# Designing a nanobody against a bacterial VOC family protein

Target: MATNTPVCHFAIHADDCERALAFYRAVFGWRFVAWGPPGFWRIDTGQPGLEGALHGRHEPLSGAGMRGFECSISVADVESTCRSIERHGGQITQPPFLIEGVGRVARFTDPEGNAACAMQYLEDVVPGTFEAEP

Starting nanobody (both chains numbered sequentially): QVQLQESGGGSVQAGGSLKLSCAASGRTSDISVMGWFRQAPGQDREFVATIFWGGLTYYADSVKGRFTISRDNAKNTGYLQMNSLKPEDTAVYYCAAILPYEYMFGGIRFYWGQGTQVTVSS

A model of the two together, with the target as the first chain:
Amino acid sequence: MATNTPVCHFAIHADDCERALAFYRAVFGWRFVAWGPPGFWRIDTGQPGLEGALHGRHEPLSGAGMRGFECSISVADVESTCRSIERHGGQITQPPFLIEGVGRVARFTDPEGNAACAMQYLEDVVPGTFEAEP
Amino acid sequence: QVQLQESGGGSVQAGGSLKLSCAASGRTSDISVMGWFRQAPGQDREFVATIFWGGLTYYADSVKGRFTISRDNAKNTGYLQMNSLKPEDTAVYYCAAILPYEYMFGGIRFYWGQGTQVTVSS
């Protein structure tokens, strides 16, 4: 039996977060939960195992700002995945970083210049859970 | 991994102005958000303002129109221009930074400066 490496997360980068929220609520019925400081939301699309985020842009669109959704791929071992990325012509743009209580994430570009992330969740962490706040 | 050092605090009369600075060092290429929080004696730390790397800003209602946050990404420095200061603005002001921002599974990590005192006398 093969182990899946699903897309587990996507992030929407916005210049005007309220405008983006309004769009996705109206067109797709997505639910947004405010999270952390102002400017961050979690996205519940209704799909188990998948969770989104919406937040302000890291860089302007006129420069290197993210176009499209920044996706994360769930992997069993992020360190091994990073080595494989480099062997196959990708570049690690942010080495694995621990997100306490969640997992370890690395950022990379593929050989075509597309940005994405590899995420190694902690053993008991299930993405896409939207229950009452703890 | 990231160290933050505030400066620019001090004492001013009501109606005056101050400009706070926050210099970041260490692993600064990953700073997604810089911000300011404040804490008056006997109260909880409260949000003041944030600015994303791309320029998007948020302000607490109590400071809108009076405070302006900015950042110089080349210098890894954030600023808070505080105008029309009131005695209720008296607090220790803390610079804050957030490194990863697209993985919000309950794990936003704040990095904090040491704080700088702002005192506004009537």

All structures and binding effects here are a model's predictions, plausible guesses rather than measurements.

## Aromatic positions in CDR2 and CDR3

Trial 1. Does Y58S+Y101R give better predicted affinity than the starting design?

Result: No, poorer. The swaps replace tyrosines in CDR2 and CDR3, but neither design docks reliably, so contacts cannot explain the loss. The start remains the current lead.

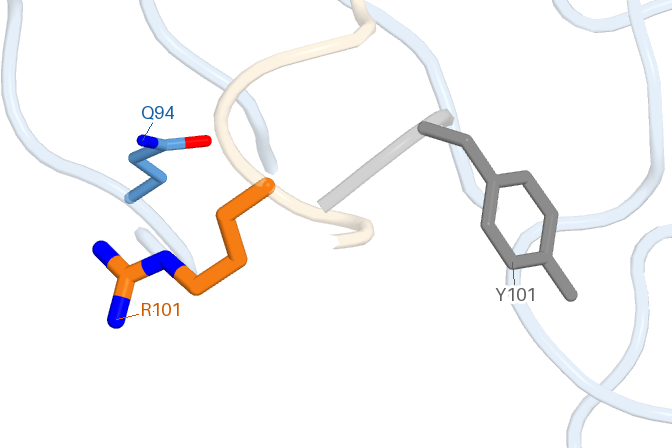
Y101R near target Q94, with the old binder overlaid on the new pose (old side chain gray, new orange, target blue). Each close-up shows one of several predicted models, with close polar atoms joined by dashes; the discussion ignores those that don't recur across predictions.

Trial 2. Is predicted binding stronger or weaker with E102W+Y103W?

Result: Neither; about equal. In CDR3, binder W103 rests against target F40 and H55 and hydrogen-bonds to H55, while binder W102 grazes target W35 and I99. These contacts bring no clear advantage, and the swaps are dropped.

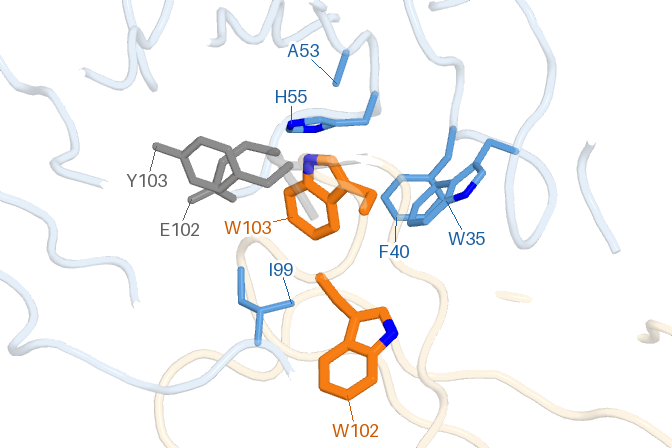
E102W+Y103W, overlaid, with target W35, F40, H55 and I99.

Trial 3. Is the Y101F+Y111S version predicted to be a better binder?

Result: No, they are on par. Binder F101 finds a largely nonpolar patch at target Q94, F97 and V105, while binder S111 makes no consistent contact. The start stays.

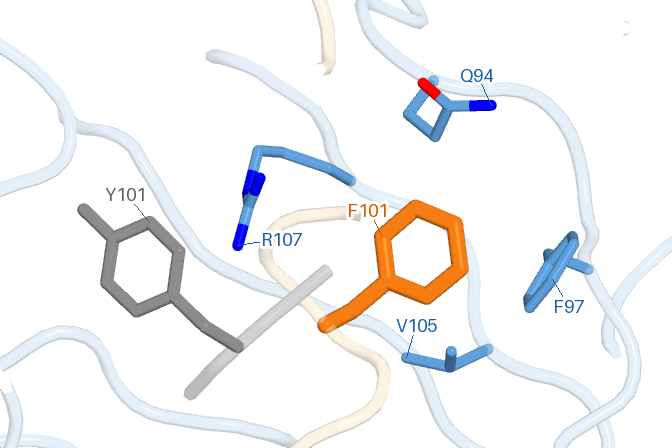
Y101F, overlaid, with target Q94, F97, V105 and R107.

Trial 4. In the model, does Y101N+Y103W help, hurt or do neither?

Result: Neither. This CDR3 variant's placement is as uncertain as the start's, leaving no contacts to interpret. It is set aside.

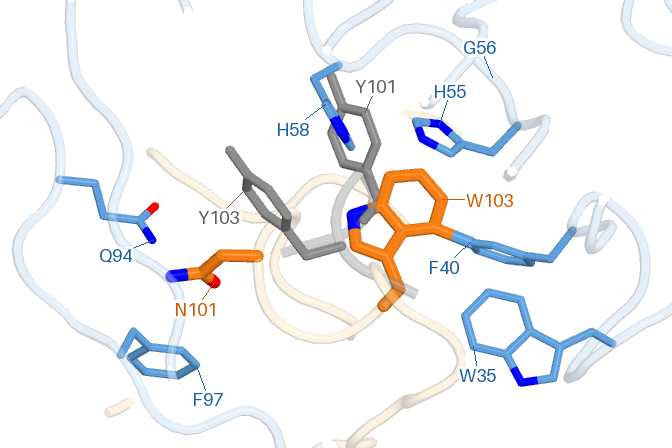
Y101N+Y103W, overlaid, with target F40, H55, Q94 and F97.

Trial 5. Would you expect W53R+Y101F to loosen the binder's hold?

Result: No, the predicted hold tightens, and this becomes the current lead. Where the start had no dependable pose, binder R53 in CDR2 lies against target H58 and forms a salt bridge with target E59. Binder F101 has no consistent partner. Charge pairing is the likelier cause, though neither swap is tested alone.

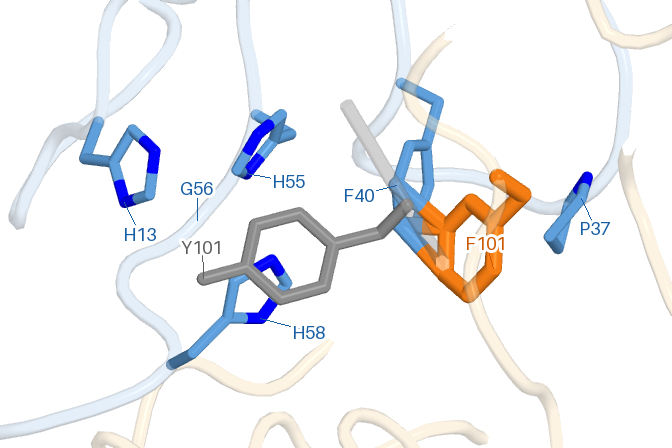
Y101F, with target P37, F40, H55 and H58.

## The loops facing target F40, H58 and F97

Trial 6. Is F52Y+G54S predicted to impair binding relative to the current lead?

Result: Yes, so it is discarded. Binder F52 lies against target G39, F40, H55 and G56; tyrosine adds hydrogen bonds to the glycine backbones but loses H55. Binder S54 still bonds to the target R57 backbone, as G54 does, but binder R53 leaves target H58. The added hydroxyls may disturb a close fit.

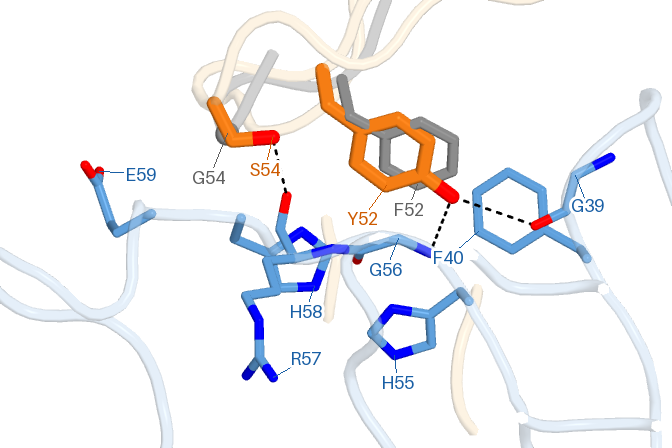
F52Y+G54S, with target G39, F40, H55, G56 and R57.

Trial 7. Does F101Y+E102S improve predicted affinity?

Result: No, it is about equal. Neither old residue has a consistent partner. Binder Y101 hydrogen-bonds to target E70 and R107 and lies against target Q94, F97 and V105, while binder S102 brushes F97. The contacts do not explain why nothing is gained, and the current lead stands.

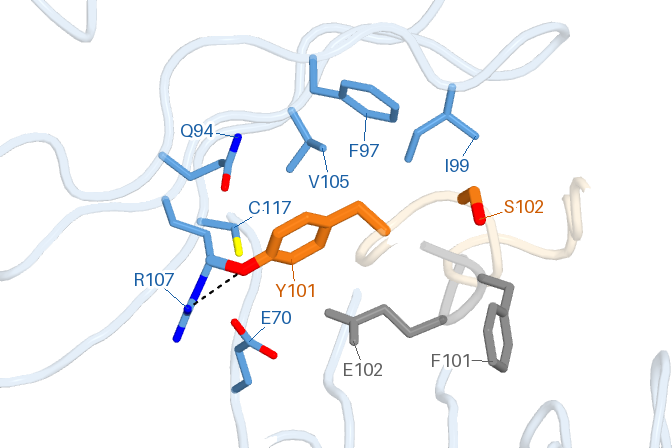
F101Y+E102S, overlaid, with target E70, Q94, F97, V105 and R107.

Trial 8. Stronger or weaker: how is F52W+P100R predicted to bind?

Result: Stronger, and both swaps are kept. Binder W52 retains target F40, H55 and G56, trading G39 for R57. Binder P100 only skims target R107, whereas R100 settles against target H58. Binder S29 and R53 gain hydrogen bonds to H58, though binder V33 leaves target F40. The larger side chains plausibly fill out the surface around H58 together.

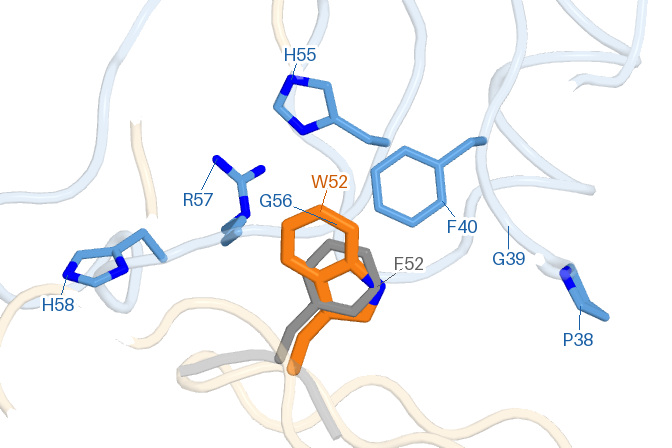
F52W, with target G39, F40, H55, G56 and R57.

Trial 9. Is R53N+Y103W a better binder than the current lead in the model?

Result: No, it is far poorer and is dropped. Binder N53 keeps target H58 but replaces the salt bridge to E59 with a hydrogen bond. Binder W103 adds H58 to tyrosine's partners, target F40 and H55, while binder S29 loses its bond to H58. The missing charge is a reasonable suspect, although the bulkier ring may contribute.

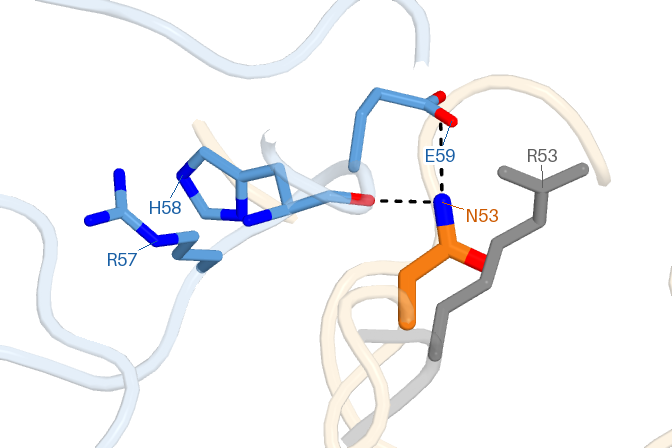
R53N, with target R57, H58 and E59.

Trial 10. Rate the predicted effect of E102Q+G107R: helpful, harmful or neutral?

Result: Helpful, and both carry forward. Binder G107 merely grazes target W35; arginine there lies along target I99 and V102 and hydrogen-bonds to the target E100 backbone. Binder Q102 touches target F97 more lightly than E102 does. Arginine's long hydrocarbon stem and polar tip seem suited to this loop, though removing glutamate's charge may also matter.

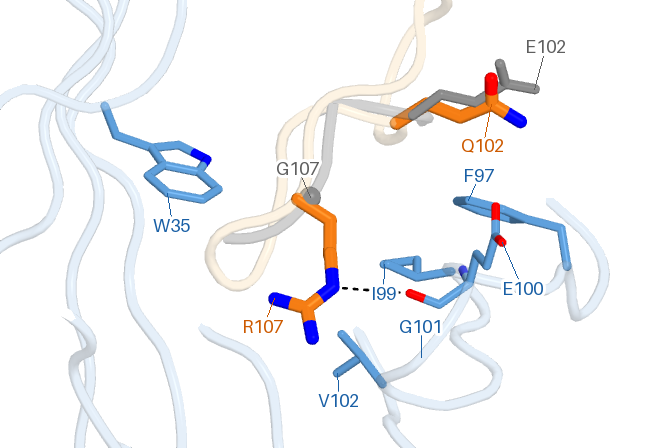
E102Q+G107R, with target W35, F97, I99, E100 and V102.

## CDR1 and the CDR2 and CDR3 contacts

Trial 11. Would you expect S29Y+F101M to loosen the hold?

Result: No, it tightens in the prediction, making this the current lead. In CDR1, binder Y29 keeps serine's backbone hydrogen bond to target H58, lays its ring against H58 and E59, and hydrogen-bonds to E59. Binder M101 meets target Q94, F97 and R107, as F101 does by now. The new contacts suggest tyrosine matters more, without isolating it.

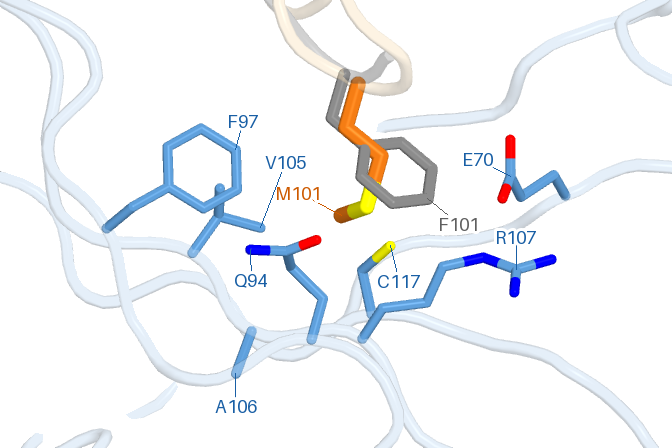
F101M, with target Q94, F97 and R107.

Trial 12. Does Y103F+F105V impair predicted binding?

Result: Yes, and the current lead stays. Binder F105 spans target H9, I99, V102, M119 and Y121; valine no longer reaches H9 or Y121, probably underfilling this pocket. Binder F103 keeps target F40 and H55 and adds H58, but binder Y29 loses H58 and its bond to target E59.

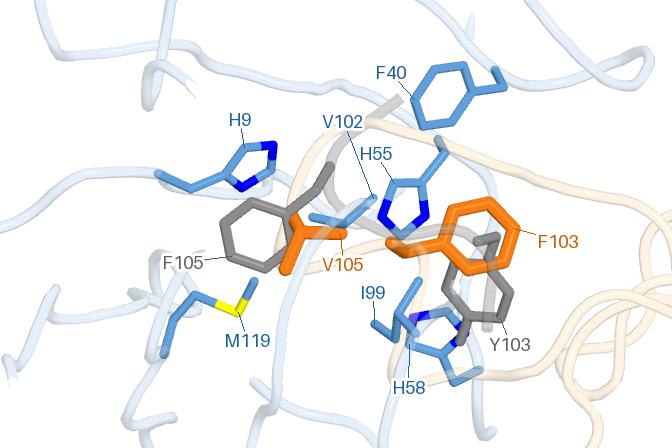
Y103F+F105V, with target H9, F40, H55, I99, V102 and M119.

Trial 13. Does Y58M+Y103N raise predicted affinity?

Result: No, it falls sharply, and both are discarded. Binder Y58 covers target P38 and G39, methionine only P38. Binder N103 keeps target F40 but loses H55, and binder Y29 again leaves target H58. Binder R100 gains a salt bridge to target E70, which apparently cannot make up for the lost aromatic surface.

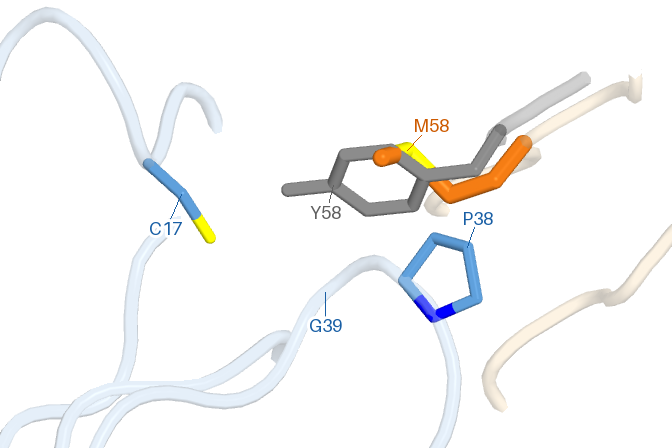
Y58M, with target P38 and G39.

Trial 14. Is predicted binding stronger or weaker with R53H+R100L?

Result: Much weaker, so both arginines stay. Binder H53 holds target H58 but lacks the salt bridge to E59. Binder L100 moves from target H58 to H55, and binder Y29 loses H58 too. Removing the positive charge near target R107 might seem useful, but any benefit appears outweighed by the losses around H58 and E59.

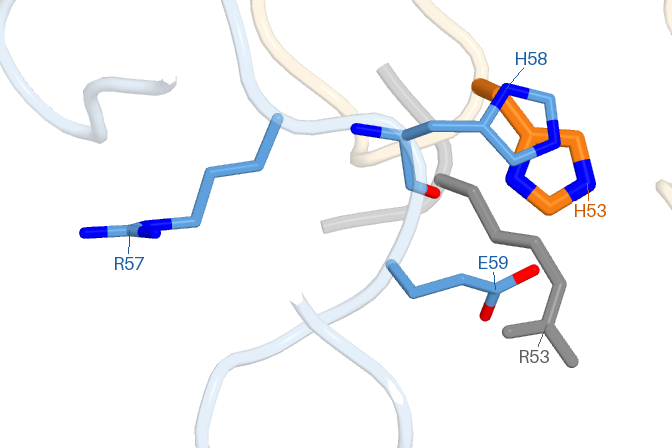
R53H, with target R57, H58 and E59.

Trial 15. Is the R53S+F105E version predicted to bind better?

Result: No, far worse, and it is dropped. Binder S53 keeps target H58 without the E59 salt bridge. Binder E105 abandons phenylalanine's pocket and just brushes target T129, probably because burying a charge among nonpolar residues is costly. The pose shifts, and binder Y29 comes away from target H58.

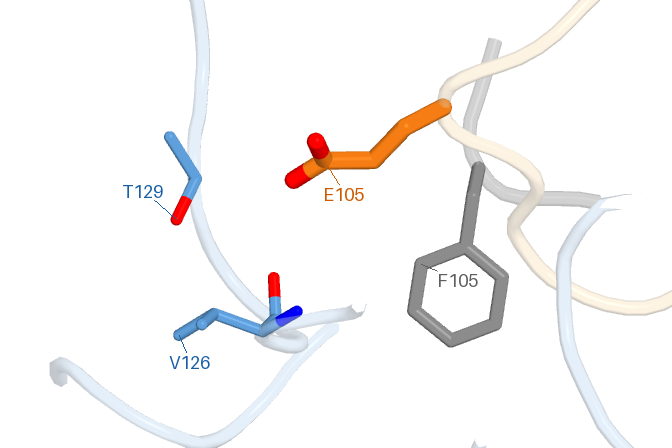
F105E, overlaid, with target V126 and T129.

Trial 16. Does M101E+I108Y help, hurt or leave predicted binding unchanged?

Result: It hurts greatly, and the current lead stands. Binder E101 keeps target F97 but loses Q94 and R107, forming no salt bridge. Binder Y108 retains isoleucine's contacts with target W35 and P37 but exchanges F40 for G36; binder I98 also loses F40. Either the charge or the added bulk could be responsible.

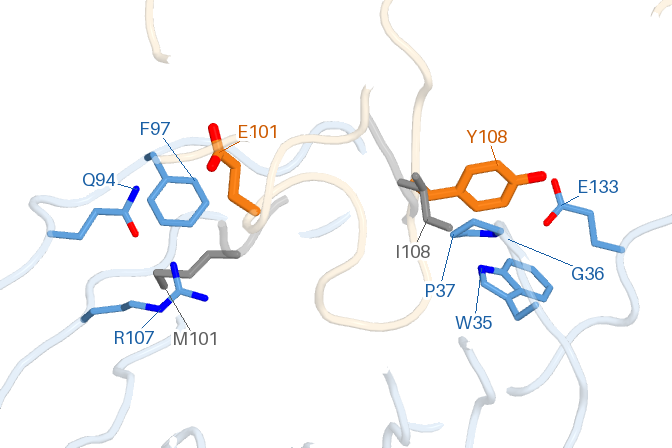
M101E+I108Y, with target W35, G36, P37, Q94, F97 and R107.

## The whole interface

The best design comes from trial 11 and carries S29Y+F52W+W53R+P100R+Y101M+E102Q+G107R. It has a confidently modelled interface and is predicted to bind far better than the start.

Final nanobody: QVQLQESGGGSVQAGGSLKLSCAASGRTYDISVMGWFRQAPGQDREFVATIWRGGLTYYADSVKGRFTISRDNAKNTGYLQMNSLKPEDTAVYYCAAILRMQYMFGRIRFYWGQGTQVTVSS

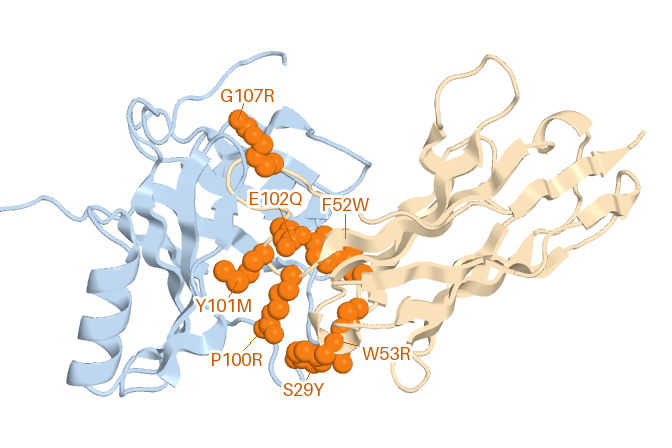
The final complex, with the target pale blue, the binder pale orange and changed side chains as orange spheres.

Every trial pairs two swaps, so individual preferences are inferences. Around target H58 and E59, the predictions favor binder Y29, R100 and especially a positive charge at binder 53: every variant replacing R53 fares far worse. Against target P37 through F40 and H55, they favor aromatic binder residues (F47, W52, Y58 and Y103), supported by I98, I108 and F110.

The target pocket around I99, V102 and M119 appears to want a large hydrophobic ring at binder 105, with binder R107 alongside reaching the target E100 backbone. An uncharged side chain such as methionine suits binder 101, beside target F97.

The predictions argue against shrinking binder 105, placing glutamate at binder 101 or 105, and giving up the rings at binder 58 and 103. Extra hydrogen bonds alone are no guarantee of better predicted binding.